The target is large ribosomal subunit protein uL30 from Desulfurococcus amylolyticus.

Target sequence: MVKLYAILRIRGQSDTPPDVEYTLKLLRLHKKYHLVIYPAEQPGLEGMLEKVKDWVTWGEINKPTLVKLFKARGRASGGIRITDEYIAKVFAEQGIKDIEGFAEALLEGKLVLHKLENIVKPVFRLHPPRGGFDGSSKKPFNMKGELGYRGEKINELIERML

Starting binder sequence: DEKEFDTYKEAFKYIDKQEPDWDDPDPFLISDPDENGKITVRRRTEEDIEAFKEFLKTKYGFTQEEADKLYEESRQ

Co-folded model of the target and the binder:
């Protein structure tokens, strides 16, 4: 199993330094409440996260949350919603039959989401969190804020934003 | 129609100046660098929608009805 980071942009473009904004765009995080998924060990990712840590929050996404995320927010080219039927046809050669199997393949490292951009969009547009944020969007998570690494807590945040 | 850039940095600056609705699916198409290192940027059109439907039909065995239904269900 590979560790997947879900990376969520929680601060917008206002007052964002140009170098930070460029790094956010390389991560495909163009707008507040957009989320991307990368393998945690992806080369260069740690350095990019350090650059943007005051604009994003991230942590390890688990299979149940990944499945819910694809079902609620998963898209293909042109805004087509991802369904079990779509996945079954597109990934038939890999023996993947539904979104759950697709999520498993990603967590097993058999597929890498950002390399599938032509058939599954690697960026998710999320709703603002229901009930609002628990802490400041300008402080780190470990100091009663929302920014930076939050580990497994990323899953409950994502679920409030679907 | 198309614009060419030497770097992603320049391409992103151009796109931002167009003030796109980033909640719109794929408002611009951005290429990988070609053999000369050039990156092209253009807006997505209805032709791109039909091209993707044909890709699904040819590559993955979707019928025209199935491909059309995917877009209908996604438009909400």
């Amino acid at each position: 199993m590979v560790k997947l980071y879900a990376i969520l942009r929680i601060r917008g473009q206002s007052d964002t330094p140009p170098d930070v904004e460029y790094t956010l765009k390389l991560l495909r995080l163009h707008k507040k409440y957009h989320l991307v998924i990368y393998p945690a060990e992806q080369p260069g990712l740690e350095g990019m996260l350090e650059k943007v840590k005051d604009w994003v929050t991230w942590g390890e996404i688990n299979k149940p949350t990944l499945v819910k995320l694809f079902k609620a927010r998963g898209r293909a080219s042109g805004g087509i919603r991802i369904t079990d039927e779509y996945i079954a046809k597109v990934f038939a050669e890999q023996g993947i039959k539904d979104i759950e199997g697709f999520a498993e393949a990603l967590l097993e490292g058999k597929l890498v989401l950002h390399k599938l951009e032509n058939i599954v969009k690697p960026v998710f547009r999320l709703h603002p969190p229901r009930g609002g944020f628990d802490g400041s969007s300008k402080k780190p998570f470990n100091m009663k804020g929302e920014l930076g690494y939050r580990g497994e807590k990323i899953n409950e945040l994502i679920e409030r934003m679907l | 129609d198309e614009k060419e850039f030497d770097t992603y940095k320049e391409a992103f600056k151009y796109i931002d100046k167009q003030e796109p609705d980033w909640d719109d699916p794929d408002p611009f198409l951005i290429s990988d660098p070609d053999e000369n290192g050039k990156i092209t940027v253009r807006r997505r059109t209805e032709e791109d929608i039909e091209a993707f439907k044909e890709f699904l039909k040819t590559k993955y065995g979707f019928t025209q009805e199935e491909a059309d239904k995917l877009y209908e269900e996604s438009r909400q």

All structures and binding outcomes here are computed predictions, and none has been measured.

Round 1 makes Trp22Leu + Phe52Tyr + Arg75Tyr, which is expected to help and becomes the running best. In the binder's loop, Trp22 lay against target His30 and Lys31; Leu22 meets target His127 and forms backbone hydrogen bonds with target Arg73 and Arg75. On helix 2, Tyr52 stays beside target Ser77 and adds a hydrogen bond to target Tyr86. Binder position 75 has no lasting contact before or after. The whole binder shifts, with helix 1 leaving target Tyr22 for Gln13 and His30, so no single mutation can take the credit.

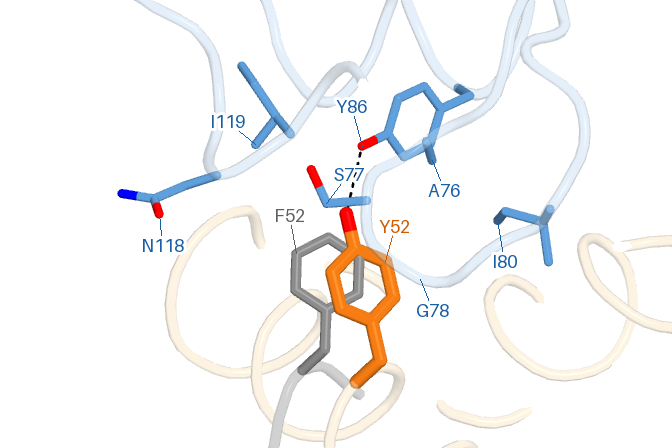
Phe52Tyr near target Ser77, Gly78 and Tyr86, with the old side chain in gray, the new one in orange and target residues in blue. These views use one predicted model apiece and draw its polar contacts as dashes; the discussion ignores those that don't recur across predictions.

Round 2, Tyr8Leu + Asp26Trp + Phe62Glu, is expected to hurt badly. The binder can no longer be placed reliably, so only the old contacts offer clues. Tyr8 rested on target His30, Asp26 paired with target Lys121 and Arg125, and Phe62 covered target Tyr86, Lys89 and Val90. Putting a charge on that last, largely nonpolar patch is one plausible cost.

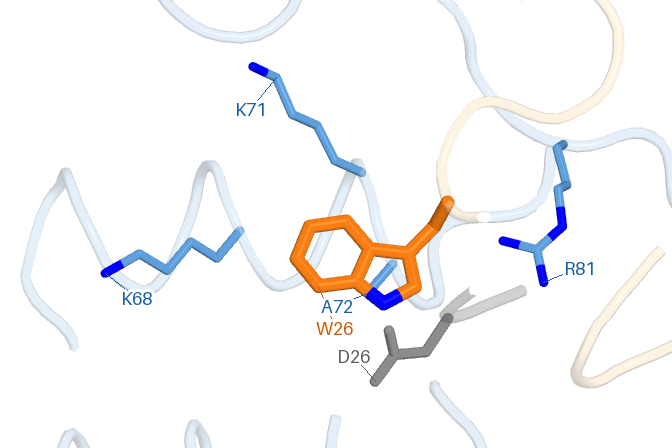
Asp26Trp, with the old binder overlaid on the new pose, and target Lys68, Lys71, Ala72 and Arg81.

In round 3, Phe12Tyr + Asp24Gln + Lys69Arg is expected to help, and all three mutations carry forward. Tyr12 on helix 1 keeps the ring's contacts with target His30, Lys31 and His34, while loop position 24 gives up only a marginal contact. On helix 3, Arg69 forms a salt bridge to target Glu85 that lysine did not hold. This new pair may explain the gain, though it is not tested alone.

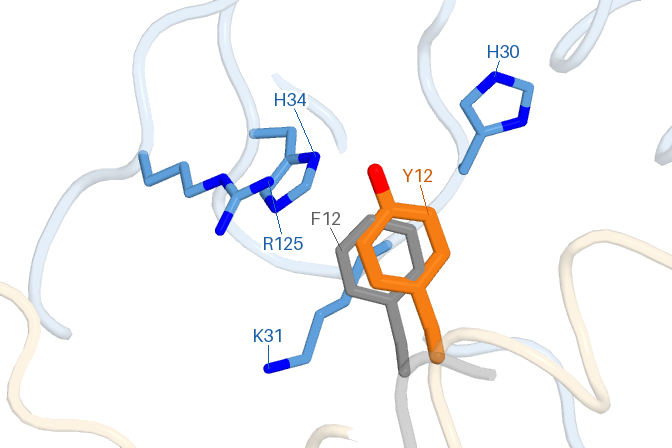
Phe12Tyr among target His30, Lys31, His34 and Arg125.

Round 4 tries Leu22Glu + Pro25Ser in the loop, a pair expected to hurt. Glu22 gains a salt bridge to target Arg125 but loses leucine's contact with target His127 and the backbone hydrogen bonds to target Arg73 and Arg75. Position 25 only grazes the target either way, although removing proline may loosen the loop.

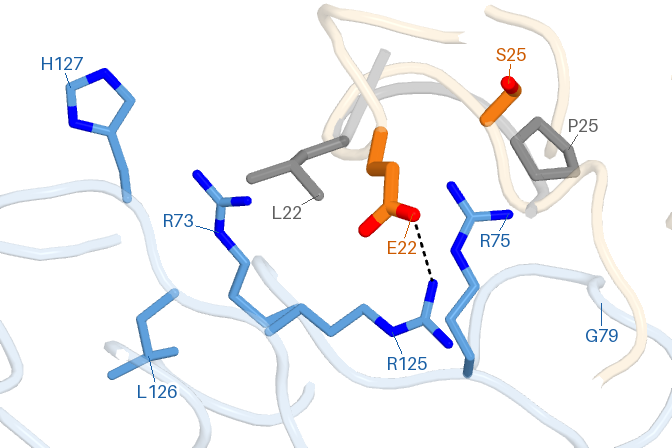
Leu22Glu + Pro25Ser with target Arg73, Arg75, Arg125 and His127.

Tyr8Phe + Lys9Glu + Asp26Gly, in round 5, is also expected to hurt. On helix 1, Phe8 still meets target His30, and Glu9 adds hydrogen bonds to target Gln13. Suspicion therefore falls on Gly26, which drops the salt bridge to target Arg125 and probably makes the loop more flexible.

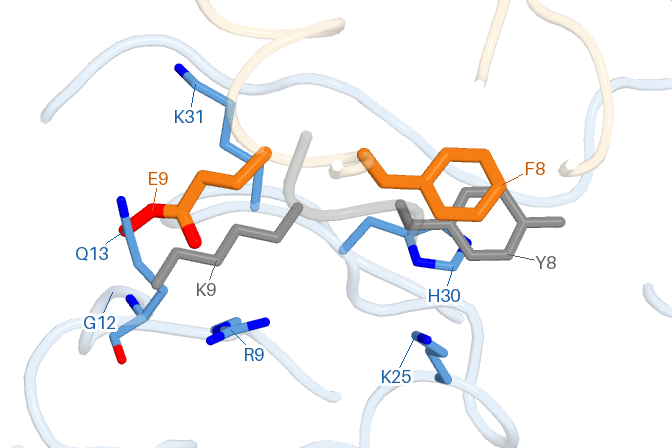
Lys9Glu and Tyr8Phe with target Gln13, Lys25, His30 and Lys31.

Round 6 brings Asp16Glu + Arg44Glu + Tyr52Phe, expected to hurt severely. Glu16 on helix 1 still touches target Lys31 but loses aspartate's salt bridge to it. Loop residue Arg44 donated a hydrogen bond to the backbone of target Gly78, which a glutamate side chain cannot do. Phe52 moves from target Gly78 toward Ala76 and Ser77, and binder Tyr71 also loses its bond to target Gly78. Polar anchoring thus seems to suffer in separate parts of the interface.

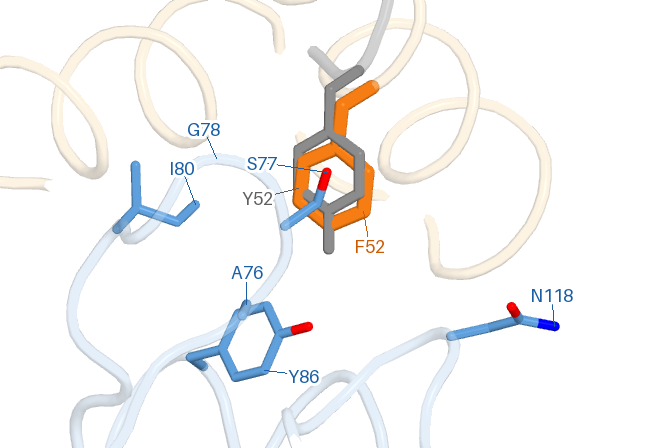
Tyr52Phe beside target Ala76, Ser77, Gly78 and Ile80.

With Asp23Trp + Arg44Gln + Ser74Met, round 7 is expected to hurt greatly. Trp23 lies against target Arg73 and Leu162, but lacks aspartate's salt bridge to that arginine and its backbone bond to target Arg81. On helix 3, Met74 loses serine's hydrogen bond to the backbone of the same Arg81. Gln44 preserves the bond to target Gly78, so the bulky replacements at 23 and 74 are the likelier causes.

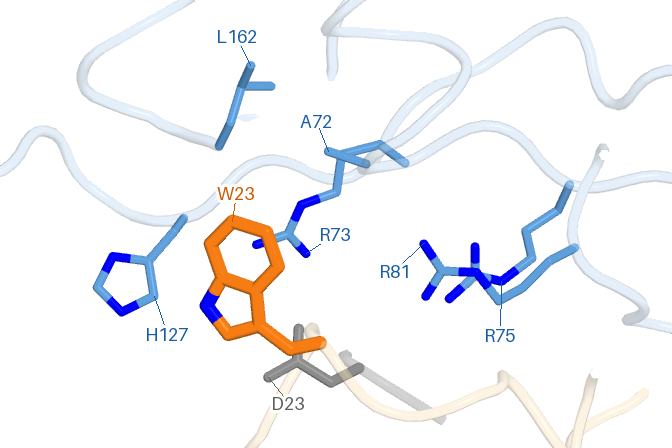
Asp23Trp with target Arg73, Arg75, Arg81 and Leu162.

Round 8 tests Lys9Gln + Asp26Gln + Tyr52His, and the combination is expected to hurt. Gln9 stays on target Gln13, but neutral Gln26 cannot keep the salt bridge to target Arg125. The smaller, more polar His52 touches target Ser77 in place of Gly78 and Ile80. Binder Arg44 and Arg69 also lose their bonds to target Gly78 and Glu85, suggesting that the cost is spread across the interface.

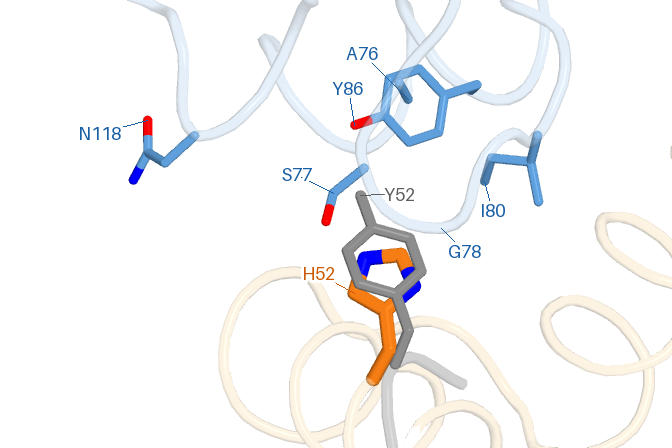
Tyr52His near target Ser77, Gly78 and Ile80.

In round 9, Tyr12Phe + Leu22Trp + Arg44Met is expected to hurt by a wide margin. Phe12 keeps the same neighbors. Trp22 spreads over target Tyr33, Leu126, His127 and Pro128 but loses the backbone bond to target Arg75. Met44 touches target Gly78 without hydrogen bonding, and binder Arg69 parts from target Glu85. The extra nonpolar contact apparently does not repay the lost polar ones.

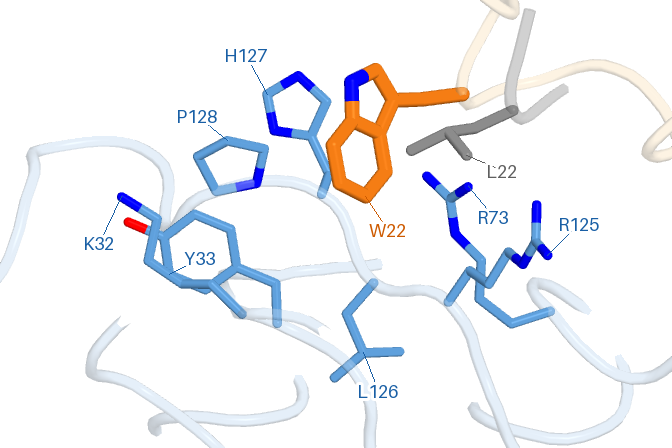
Leu22Trp with target Tyr33, Arg73, Leu126, His127 and Pro128.

Round 10, Arg44Met + Tyr52Phe + Arg69Lys, is expected to hurt. Met44 again lacks the hydrogen bond to target Gly78, and binder Tyr71 loses its own. Phe52 slides to target Ala76 and Ser77, while Lys69 fails to hold target Glu85. Arginine's reach and broad hydrogen-bonding group may matter at both 44 and 69.

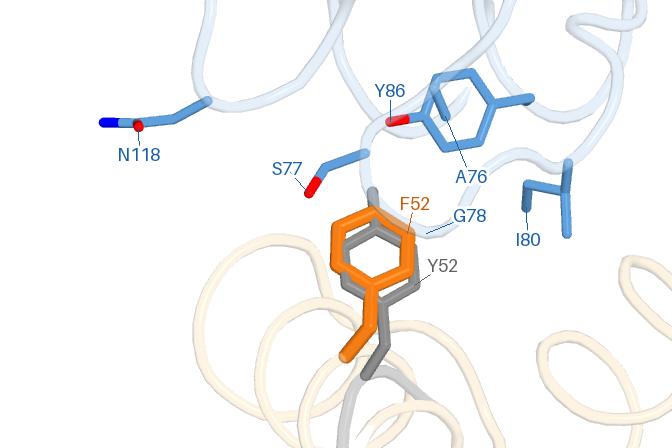
Tyr52Phe with target Ala76, Ser77, Gly78 and Tyr86.

Tyr8Phe + Pro25Glu, in round 11, is expected to make little difference, so the running best stands. Phe8 keeps target His30 and adds Lys25, suggesting that the hydroxyl is dispensable. Where Pro25 only brushed target Gly79, Glu25 bonds to target His34 and Arg125. Binder Leu22, however, lets go of target Arg73, Arg75 and His127, so the loop seems to trade one set of contacts for another.

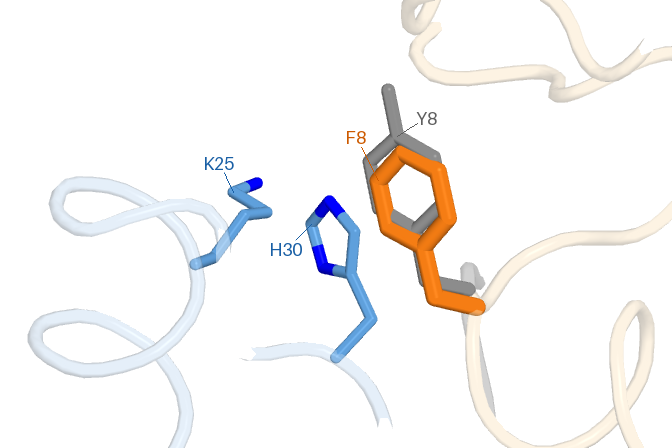
Tyr8Phe beside target Lys25 and His30.

Round 12 combines Lys9Glu + Tyr52Phe, is expected neither to help nor to hurt, and is not kept. Position 9 rests on target Gln13 with either charge. Phe52 keeps target Gly78 and exchanges Ile80 for Ala76 and Ser77. Unless the two effects cancel, phenylalanine is tolerated here, which points to its companion mutations in rounds 6 and 10.

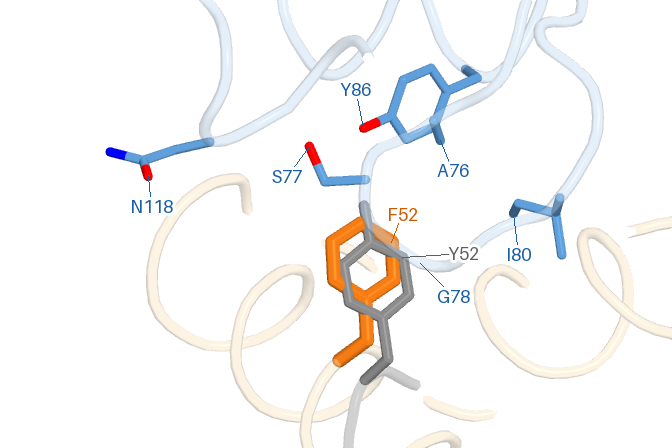
Tyr52Phe alongside target Ala76, Ser77, Gly78 and Ile80.

For round 13, Pro25Glu + Tyr52Phe, no real change is expected, and neither mutation carries forward. Glu25 forms salt bridges with target Lys31 and Arg125, and Phe52 sits on target Ala76 and Gly78. Binder Leu22 loses the same contacts as in round 11, which may again offset the new charge pairs.

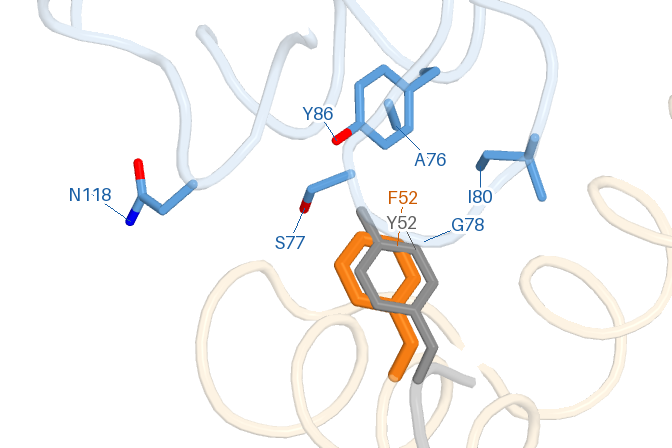
Tyr52Phe with target Ala76, Gly78, Tyr86 and Asn118.

Round 14 introduces Leu22Tyr + Leu70Trp, which is expected to hurt heavily. No dependable bound arrangement emerges. Leu22 had fitted against target Arg125 and His127, and Leu70 on helix 3 against target Ile80 and Tyr86. The larger rings may crowd either site, but there are no new contacts to confirm it.

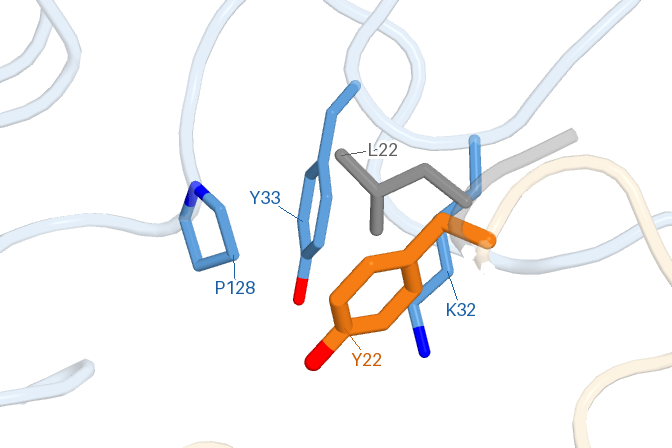
Leu22Tyr, with the old binder overlaid on the new pose, and target Lys32, Tyr33 and Pro128.

In round 15, Lys9Glu + Asp26Pro is expected to help and becomes the running best. Glu9 stays on target Gln13, though close to the like charge of target Glu21. Pro26 gives up the salt bridge to target Arg125, while binder Asp23 gains a backbone bond to target Arg75. The contacts alone explain little. Proline may hold the loop in a useful shape, which would fit the poorer rounds with glycine and glutamine here and suggests that the salt bridge is not essential.

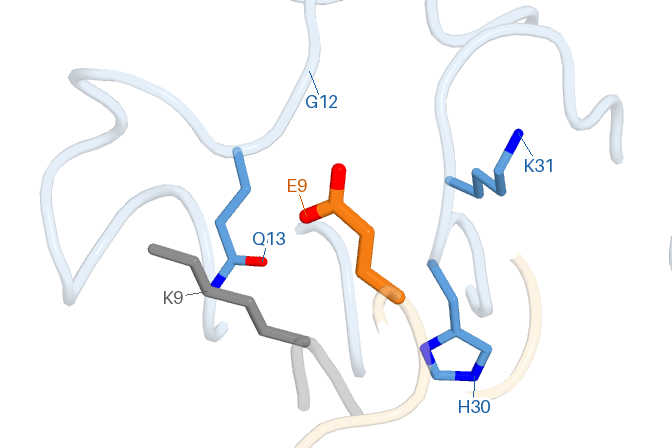
Lys9Glu near target Gly12, Gln13, His30 and Lys31.

Round 16 makes Tyr12Thr + Pro26Asp and is expected to hurt sharply. Thr12 hydrogen bonds to target Gln13 and still touches Lys31, but leaves target His30 and His34. Asp26 recovers its salt bridge to target Arg125 as binder Asp23 loses its new backbone bond. Losing the ring at 12 probably adds to the cost of reversing the proline mutation.

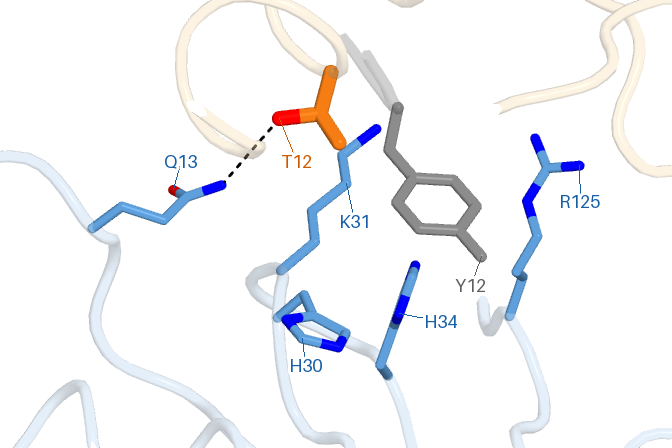
Tyr12Thr with target Gln13, His30, Lys31 and His34.

Pro25Glu + Tyr71Ser, in round 17, is expected to hurt. In the running best, Pro25 now nestles against target Arg75, Gly79, Ile80 and Arg81; Glu25 trades much of that for salt bridges to target Arg75 and Lys121. On helix 3, Ser71 hardly reaches target Ile80 and loses tyrosine's hydrogen bond to target Gly78, and binder Arg44 loses its bond there too. Ser71 is the likelier cause, since earlier rounds with Glu25 were neutral, although those lacked Pro26.

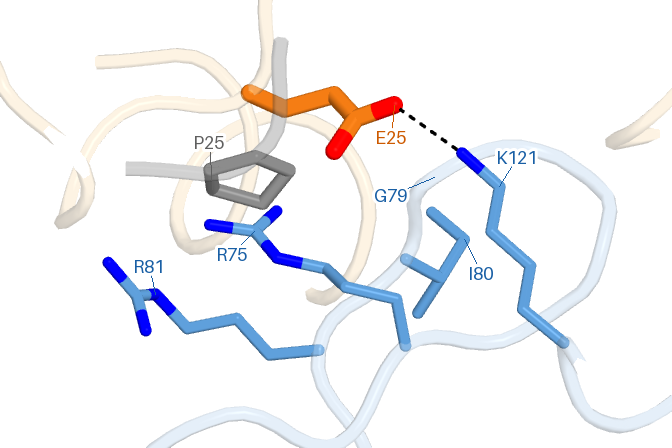
Pro25Glu among target Arg75, Gly79, Ile80, Arg81 and Lys121.

The best design overall comes from round 15 and carries Lys9Glu + Phe12Tyr + Trp22Leu + Asp24Gln + Asp26Pro + Phe52Tyr + Lys69Arg + Arg75Tyr. It is predicted to be far better than the start, with moderate confidence in its interface.

Final binder sequence: DEKEFDTYEEAYKYIDKQEPDLDQPPPFLISDPDENGKITVRRRTEEDIEAYKEFLKTKYGFTQEEADRLYEESYQ

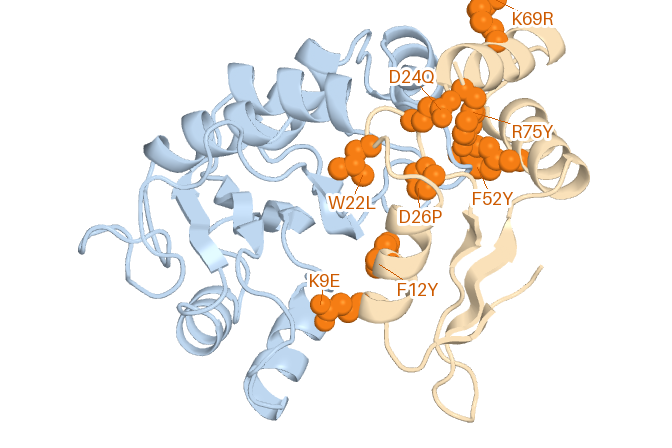
The whole final complex, with the target in pale blue, the binder in pale orange and side chains that differ from the start as orange spheres.

The predictions favor a binder that hydrogen bonds to the backbone of the target's Ser77 to Arg81 loop and covers the nonpolar surface of target Ile80, Tyr86 and Val90. Binder Arg44, Tyr71, Ser74 and Tyr75 supply the bonds, while Phe62, Leu70 and a tyrosine or phenylalanine at 52 supply much of the packing. Beside this patch, binder Glu66 and Arg69 pair with target Lys89 and Glu85.

On helix 1, the predictions favor aromatic rings at 8 and 12 against target His30, with Asp16 facing target Lys31 and Arg125; position 9 appears to accept either charge. The following binder loop does best with leucine at 22, aspartate at 23 opposite target Arg73, and prolines at 25 and 26.

Because the mutations come in groups, the warnings are inferences. The predictions disfavor large rings at binder positions 22, 23 and 70, small side chains at 12 and 71, a charge at 62, and replacing Arg44. They also give no reward for new salt bridges that come at the expense of existing packing and backbone hydrogen bonds.